The target is a bacterial transthyretin/hydroxyisourate hydrolase domain-containing protein.

Target sequence: MAKFSSHLLNGSDGTHASNVKVKIYQIQSSKLKKLFLNTKTDGNGRITQHFNLSKKDCKCDYEMICDIKRYFKKKKIVREIVIKFKMTDNKKSYHLPIIISPNSYTVWWSK

Starting minibinder: MPKLTLDEMFRAAVRVIARASAGEASPEEMEILRRLLKDAEESGQEFSMDQRDLLDGARAILGQ

Here is the predicted structure of the unmutated complex.
């Protein structure tokens, strides 16, 4: 099975960004998307999910949507972070750690 | 800068990575990331998932 994971961290103080709503959609066309994951980051700021991806699923684009509009006390102009990615191999792991800050965010992935 | 321990560099790493990605990191802060990677490799230690994430983030910032 493919393993998807993420780790959200607070860039201001270095703590885990827990209880952040996260959705993953599979993009099926310009007008159609399918909900693959709807969850919140845990007490360690982490999400882990396993998917059994068909050959068709491995060809699709995916969107991860992190809803940060209520994470910082002061209202900020960036309300959601959207990262488009692929999962082309049902035997691989995909990890997208994200640091969120009041005025920036950073995403990276393993090489 | 004062010489930081490996643990102190890990505690600083989240903020330094955040500042570097925003174009706000000082040369001294960037050196923390370089030393973190060097000292982590030389230690021979096993690292937690959190620590591995930070090592990968430092590598990404430094283009390694």
């Amino acid at each position: 099975m493919a393993k998807f994971s993420s780790h959200l961290l607070n860039g201001s103080d270095g703590t885990h960004a827990s209880n952040v709503k996260v959705k993953i959609y599979q993009i099926q066309s310009s007008k159609l998307k399918k909900l693959f994951l709807n969850t919140k980051t845990d007490g360690n700021g982490r999400i882990t999910q396993h998917f059994n991806l068909s050959k068709k699923d491995c060809k699709c684009d995916y969107e991860m949507i992190c809803d940060i509009k209520r994470y910082f006390k002061k209202k900020k102009i960036v309300r959601e972070i959207v990262i488009k990615f692929k999962m082309t191999d049902n035997k691989k792991s995909y990890h997208l750690p994200i640091i969120i800050s009041p005025n920036s965010y950073t995403v990276w992935w393993s090489k | 800068m004062p010489k930081l321990t490996l643990d102190e560099m890990f505690r600083a790493a989240v903020r330094v990575i955040a500042r570097a990605s925003a174009g706000e990191a000082s040369p001294e802060e960037m050196e923390i990331l370089r030393r973190l990677l060097k000292d982590a490799e030389e230690s021979g230690q096993e690292f937690s998932m959190d620590q591995r994430d930070l090592l990968d983030g430092a590598r990404a910032i430094l283009g390694q």

Nothing here is measured experimentally; all structures and binding effects are computational predictions.

Problem: Does changing the binder's A to I at position 18 and M to L at 49 strengthen its hold?

Solution: No, predicted binding weakens, so the starting design remains the incumbent. A18, in helix 1, meets target G11, and M49, in helix 3, meets target R46. The mutant cannot be placed reliably; isoleucine may crowd the G11 loop.

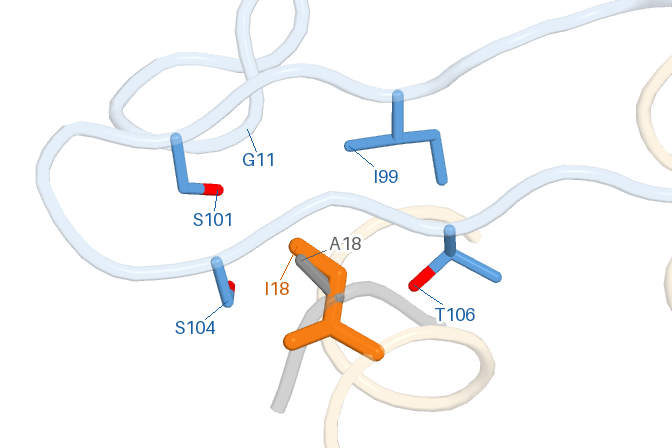
A to I at 18 near target G11, I99 and S101, with the old side chain gray, the new orange and the target blue. Dashes in these pictures mark polar contacts in a single prediction; the text goes by what most predictions agree on, which may be fewer bonds.

Problem: Is the mutant with K to R at 38 and M to P at 49 worse than the incumbent?

Solution: No, it is predicted to be equivalent, and is not kept. Neither residue at 38 steadily engages the target. Proline nearly abandons target R46, while binder A60 gains target W108, perhaps compensating.

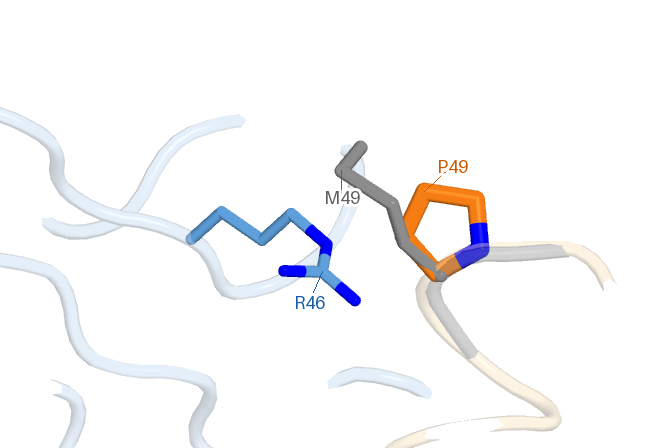
M to P at 49, with target R46.

Problem: Should we worry about V to P at 14 with G to V at 57?

Solution: Yes, binding is predicted to worsen. V14 nestles against target L9, G14 and I99, while G57 grazes target W108. No dependable pose emerges; proline may distort helix 1.

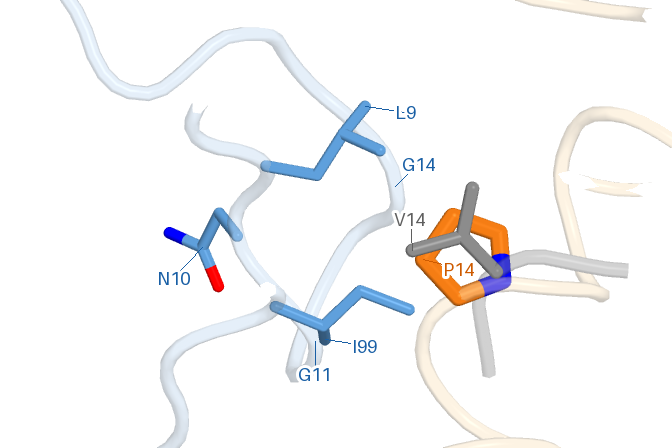
V to P at 14, with target L9, G14 and I99.

Problem: Are V to E at 14 and D to Y at 53 likely to reinforce the interaction?

Solution: No, it is predicted to be severely undermined. D53 hydrogen-bonds to target H7, H95 and W108 and forms a salt bridge with R46. The mutant's placement is uncertain, but removing that charge while putting another into V14's greasy site could be doubly costly.

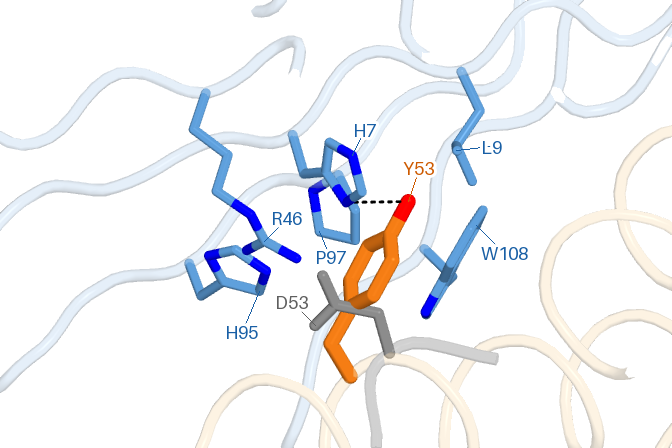
D to Y at 53, with target H7, R46, H95 and W108.

Problem: Do S to F at 21 and A to T at 22 strengthen the hold?

Solution: No, modelled binding gets weaker. S21 hydrogen-bonds to target T106, and A22 brushes target S104. Larger side chains may not fit, though there is no trustworthy pose to check.

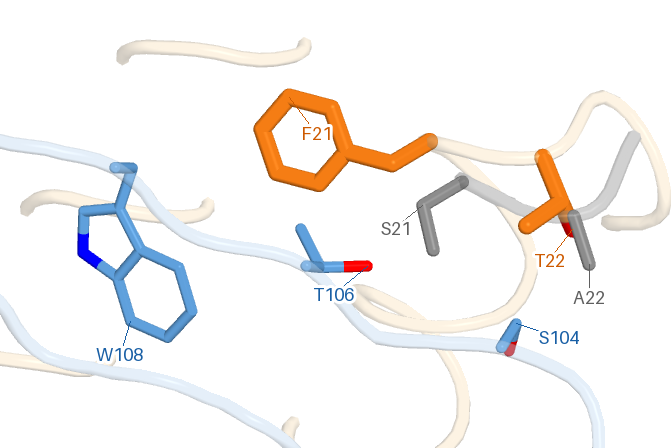
S to F at 21 and A to T at 22, with target S104, T106 and W108.

Problem: Is the mutant with R to M at 15 and D to E at 50 a poorer binder?

Solution: No, it is computed to be comparable, and the incumbent stays. M15 loses a hydrogen bond to target S12's backbone but adds contact with D13. E50 still meets target H7, while binder positions 50 and 53 lose their salt bridges to target R46. The contacts do not explain this tolerance.

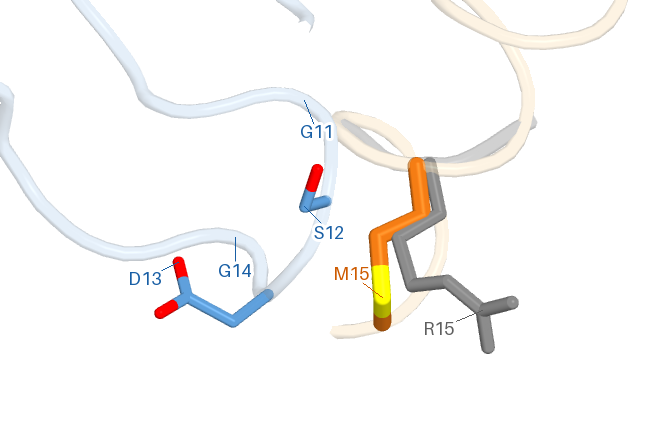
R to M at 15, with target S12 and D13.

Problem: Might V to A at 14 and I to P at 17 wreck binding?

Solution: Yes, it is predicted to worsen sharply. Both original residues lean on target I99. The mutant has no reliable pose; it plausibly sacrifices hydrophobic packing and kinks the helix.

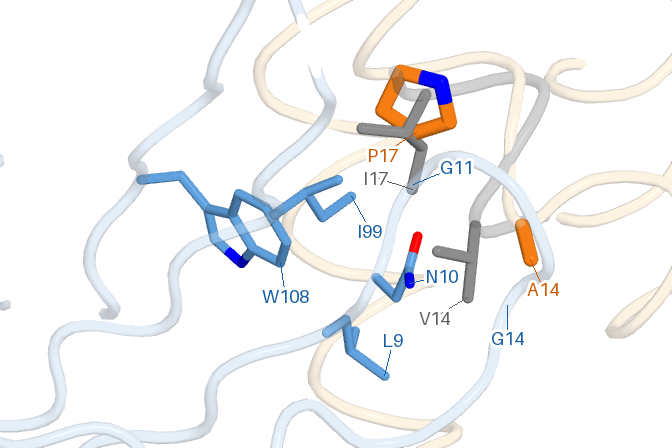
V to A at 14 and I to P at 17, with target L9, I99 and W108.

Problem: Are M to S at 49 and D to L at 56 likely to reinforce the interaction?

Solution: No, predictions leave it about as is, and neither change is kept. S49 hydrogen-bonds to target R46, and L56 lies against target W108, W109 and S110, a stretch D56 only skims. Extra contacts need not bring improvement.

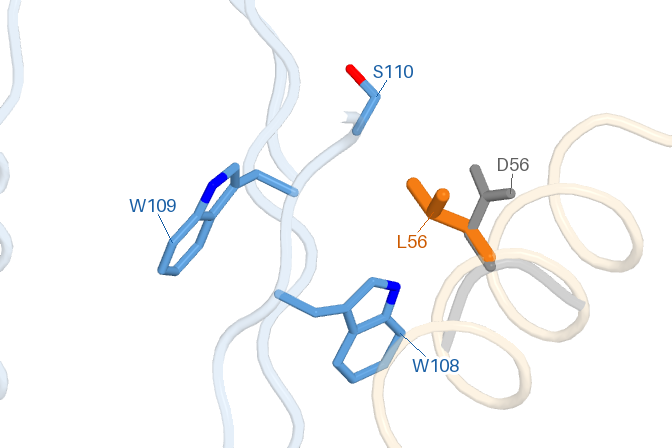
D to L at 56, with target W108, W109 and S110.

Problem: Do S to G at 21 and M to P at 49 tighten the binder's grip?

Solution: Yes, predicted binding strengthens greatly, and this mutant becomes the incumbent. G21 gives up the hydrogen bond to target T106, P49 scarcely reaches target R46, and binder I17 gains target W108. Since the earlier P49 mutant is neutral, glycine may be letting helix 1 settle better, but neither change is tested alone.

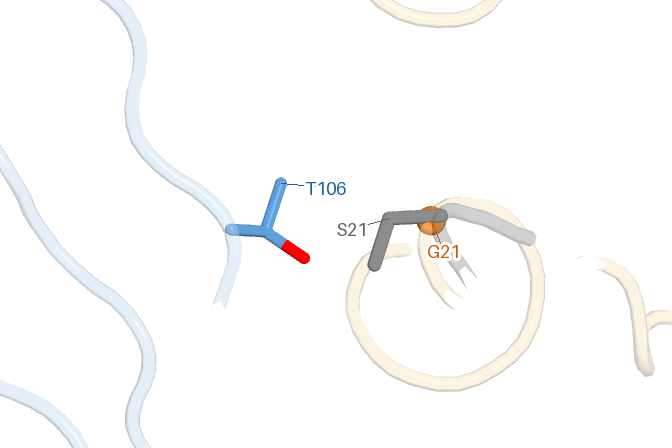
S to G at 21, with target T106.

Problem: Is the mutant with R to N at 15 and G to L at 57 worse than this incumbent?

Solution: Yes, it is predicted to be much worse. R15 rests on target S12 and D13, and G57 lies just beside target W108. Leucine might collide with that ring, though the mutant's position is unresolved.

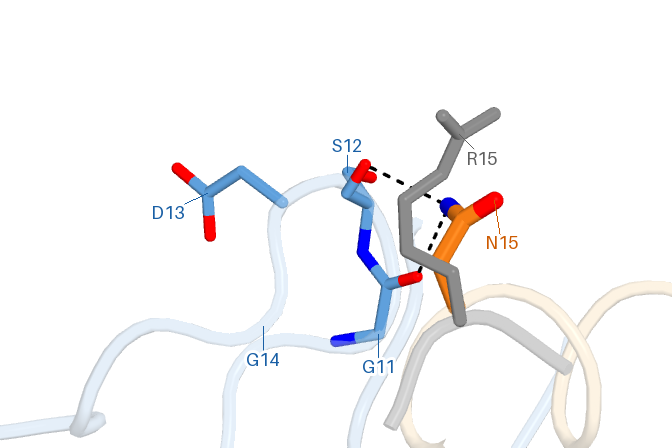
R to N at 15, with target S12 and D13.

Problem: Should V to I at 14 with D to H at 50 concern us?

Solution: Yes, expected binding falls steeply. I14 keeps valine's target partners, L9, G14 and I99. H50 touches target H7 and H16 but forfeits the R46 salt bridge, possibly part of the cost.

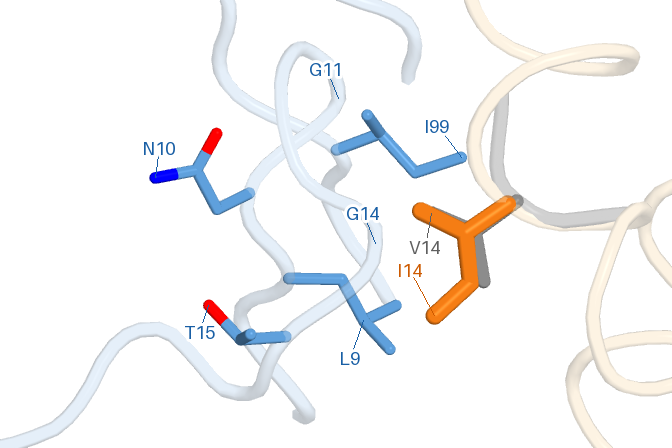
V to I at 14, with target L9, G14 and I99.

Problem: Is reinforcement likely from D to H at 50 and D to A at 56?

Solution: No, the modelled interaction is undermined. Position 56 hardly touches target W108 either way, while H50 again loses target R46. Glutamate loses that bridge too in a neutral mutant, so negative charge or shape may matter more than the bridge itself.

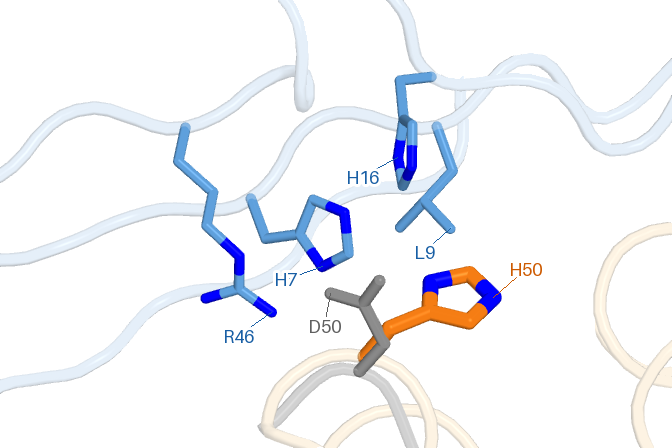
D to H at 50, with target H7, H16 and R46.

Problem: Do A to D at 18 and P to E at 49 strengthen the hold?

Solution: No, computed binding weakens. D18 adds contact with target I99 and a hydrogen bond to S101, and E49 forms a salt bridge with target R46. Burying a charge at 18, or losing proline, may outweigh those gains.

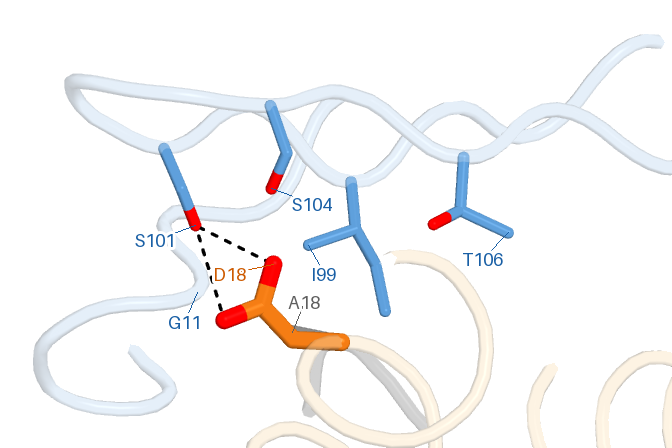
A to D at 18, with target G11, I99 and S101.

Problem: Is the mutant with V to I at 14 and D to S at 56 worse at binding?

Solution: Yes, far worse in the prediction. I14 retains valine's partners and S56 gains a hydrogen bond to target W108, so contacts offer no explanation. Both I14 mutants fare very poorly, suggesting little room for an extra carbon.

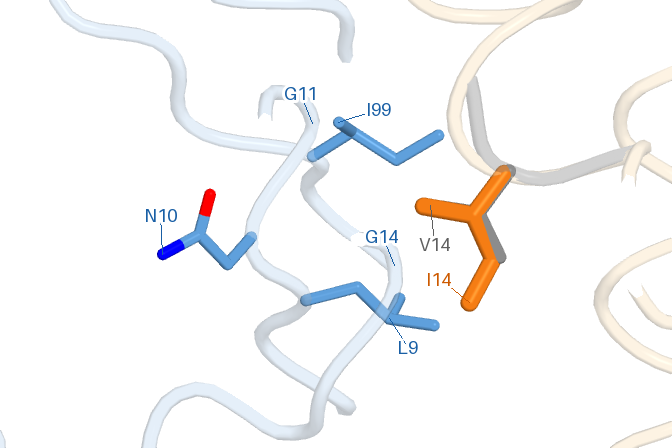
V to I at 14, with target L9, G14 and I99.

Problem: Should we fear for binding with A to V at 12 and E to Q at 24?

Solution: No, they are predicted to enhance it, and both join the incumbent. Neither position contacts the target steadily, before or after. The effect may be indirect, through the binder's own packing or charge.

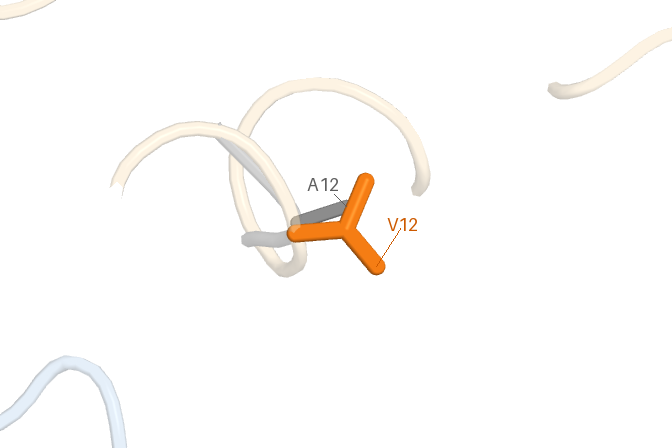
A to V at 12, with no target residue near enough to draw.

Problem: Are R to V at 15 and A to Q at 60 likely to reinforce the interaction?

Solution: No, it is expected to suffer badly. Position 15 moves from skimming target G11 and S12 to touching D13, and Q60 keeps alanine's contact with target W108. Binder P49 loses the incumbent's backbone hydrogen bond to target R46, hinting that helix 3 shifts.

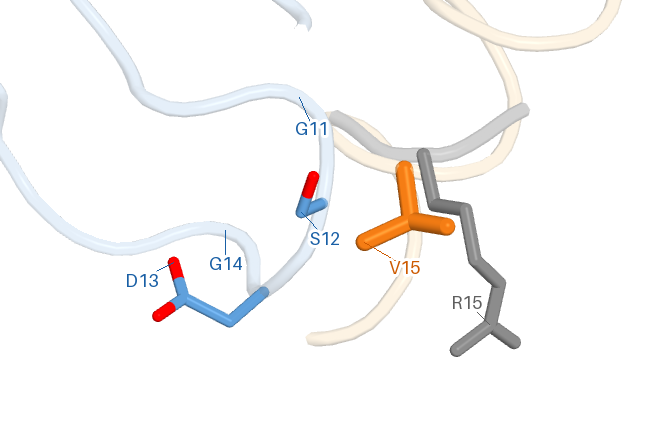
R to V at 15, with target G11, S12 and D13.

Problem: Do D to Y at 53 and A to G at 60 strengthen binding?

Solution: No, predicted binding gets far weaker. Y53 hydrogen-bonds to target P97's backbone but surrenders H7, H95 and R46, and G60 lets go of target W108. Tyrosine apparently cannot replace aspartate's polar network.

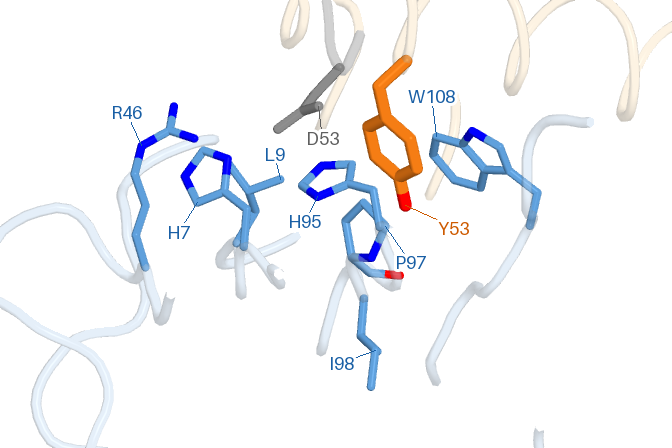
D to Y at 53, with target H7, R46, H95 and P97.

Problem: Is the mutant with I to V at 17 and D to E at 53 worse than the incumbent?

Solution: Yes, it is modelled as much worse. V17 still meets target I99 and W108. E53 keeps both target histidines but loses the R46 salt bridge, and binder P49, D50 and A60 lose contacts while F10 and R11 gain some. The longer acid may tilt the binder.

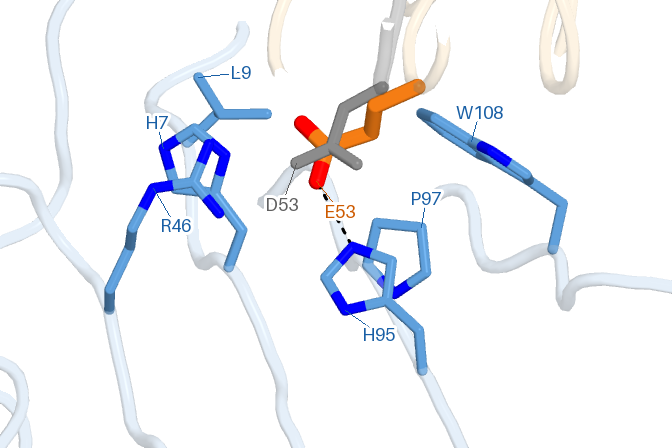
D to E at 53, with target H7, R46 and H95.

The best design carries A to V at 12, S to G at 21, E to Q at 24 and M to P at 49. It has a confidently modelled interface and is predicted to bind far better than the start.

Final sequence: MPKLTLDEMFRVAVRVIARAGAGQASPEEMEILRRLLKDAEESGQEFSPDQRDLLDGARAILGQ

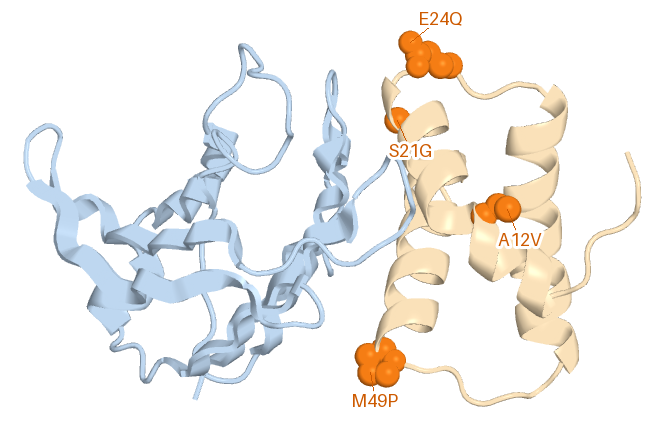
The final complex, with the target pale blue, the binder pale orange and the changed side chains as orange spheres.

On binder helix 1, the predictions favor closely fitted hydrophobic residues: V14 against target L9, G14 and I99, and I17 against target I99 and W108. They also favor small residues at 18 and 21, with V12 and Q24 outside the contact surface.

On helix 3, they favor a short acid, D53, joining target H7, H95, R46 and W108. Around it, D50 engages target H7, H16 and R46, the backbone of P49 bonds to target R46, and A60 rests on target W108.

Because the changes come in pairs, individual blame is tentative, but the predictions argue against proline within helix 1, added bulk or charge at 14 and 18, bulk at 21 and 57, histidine at 50, and replacing D53 or A60.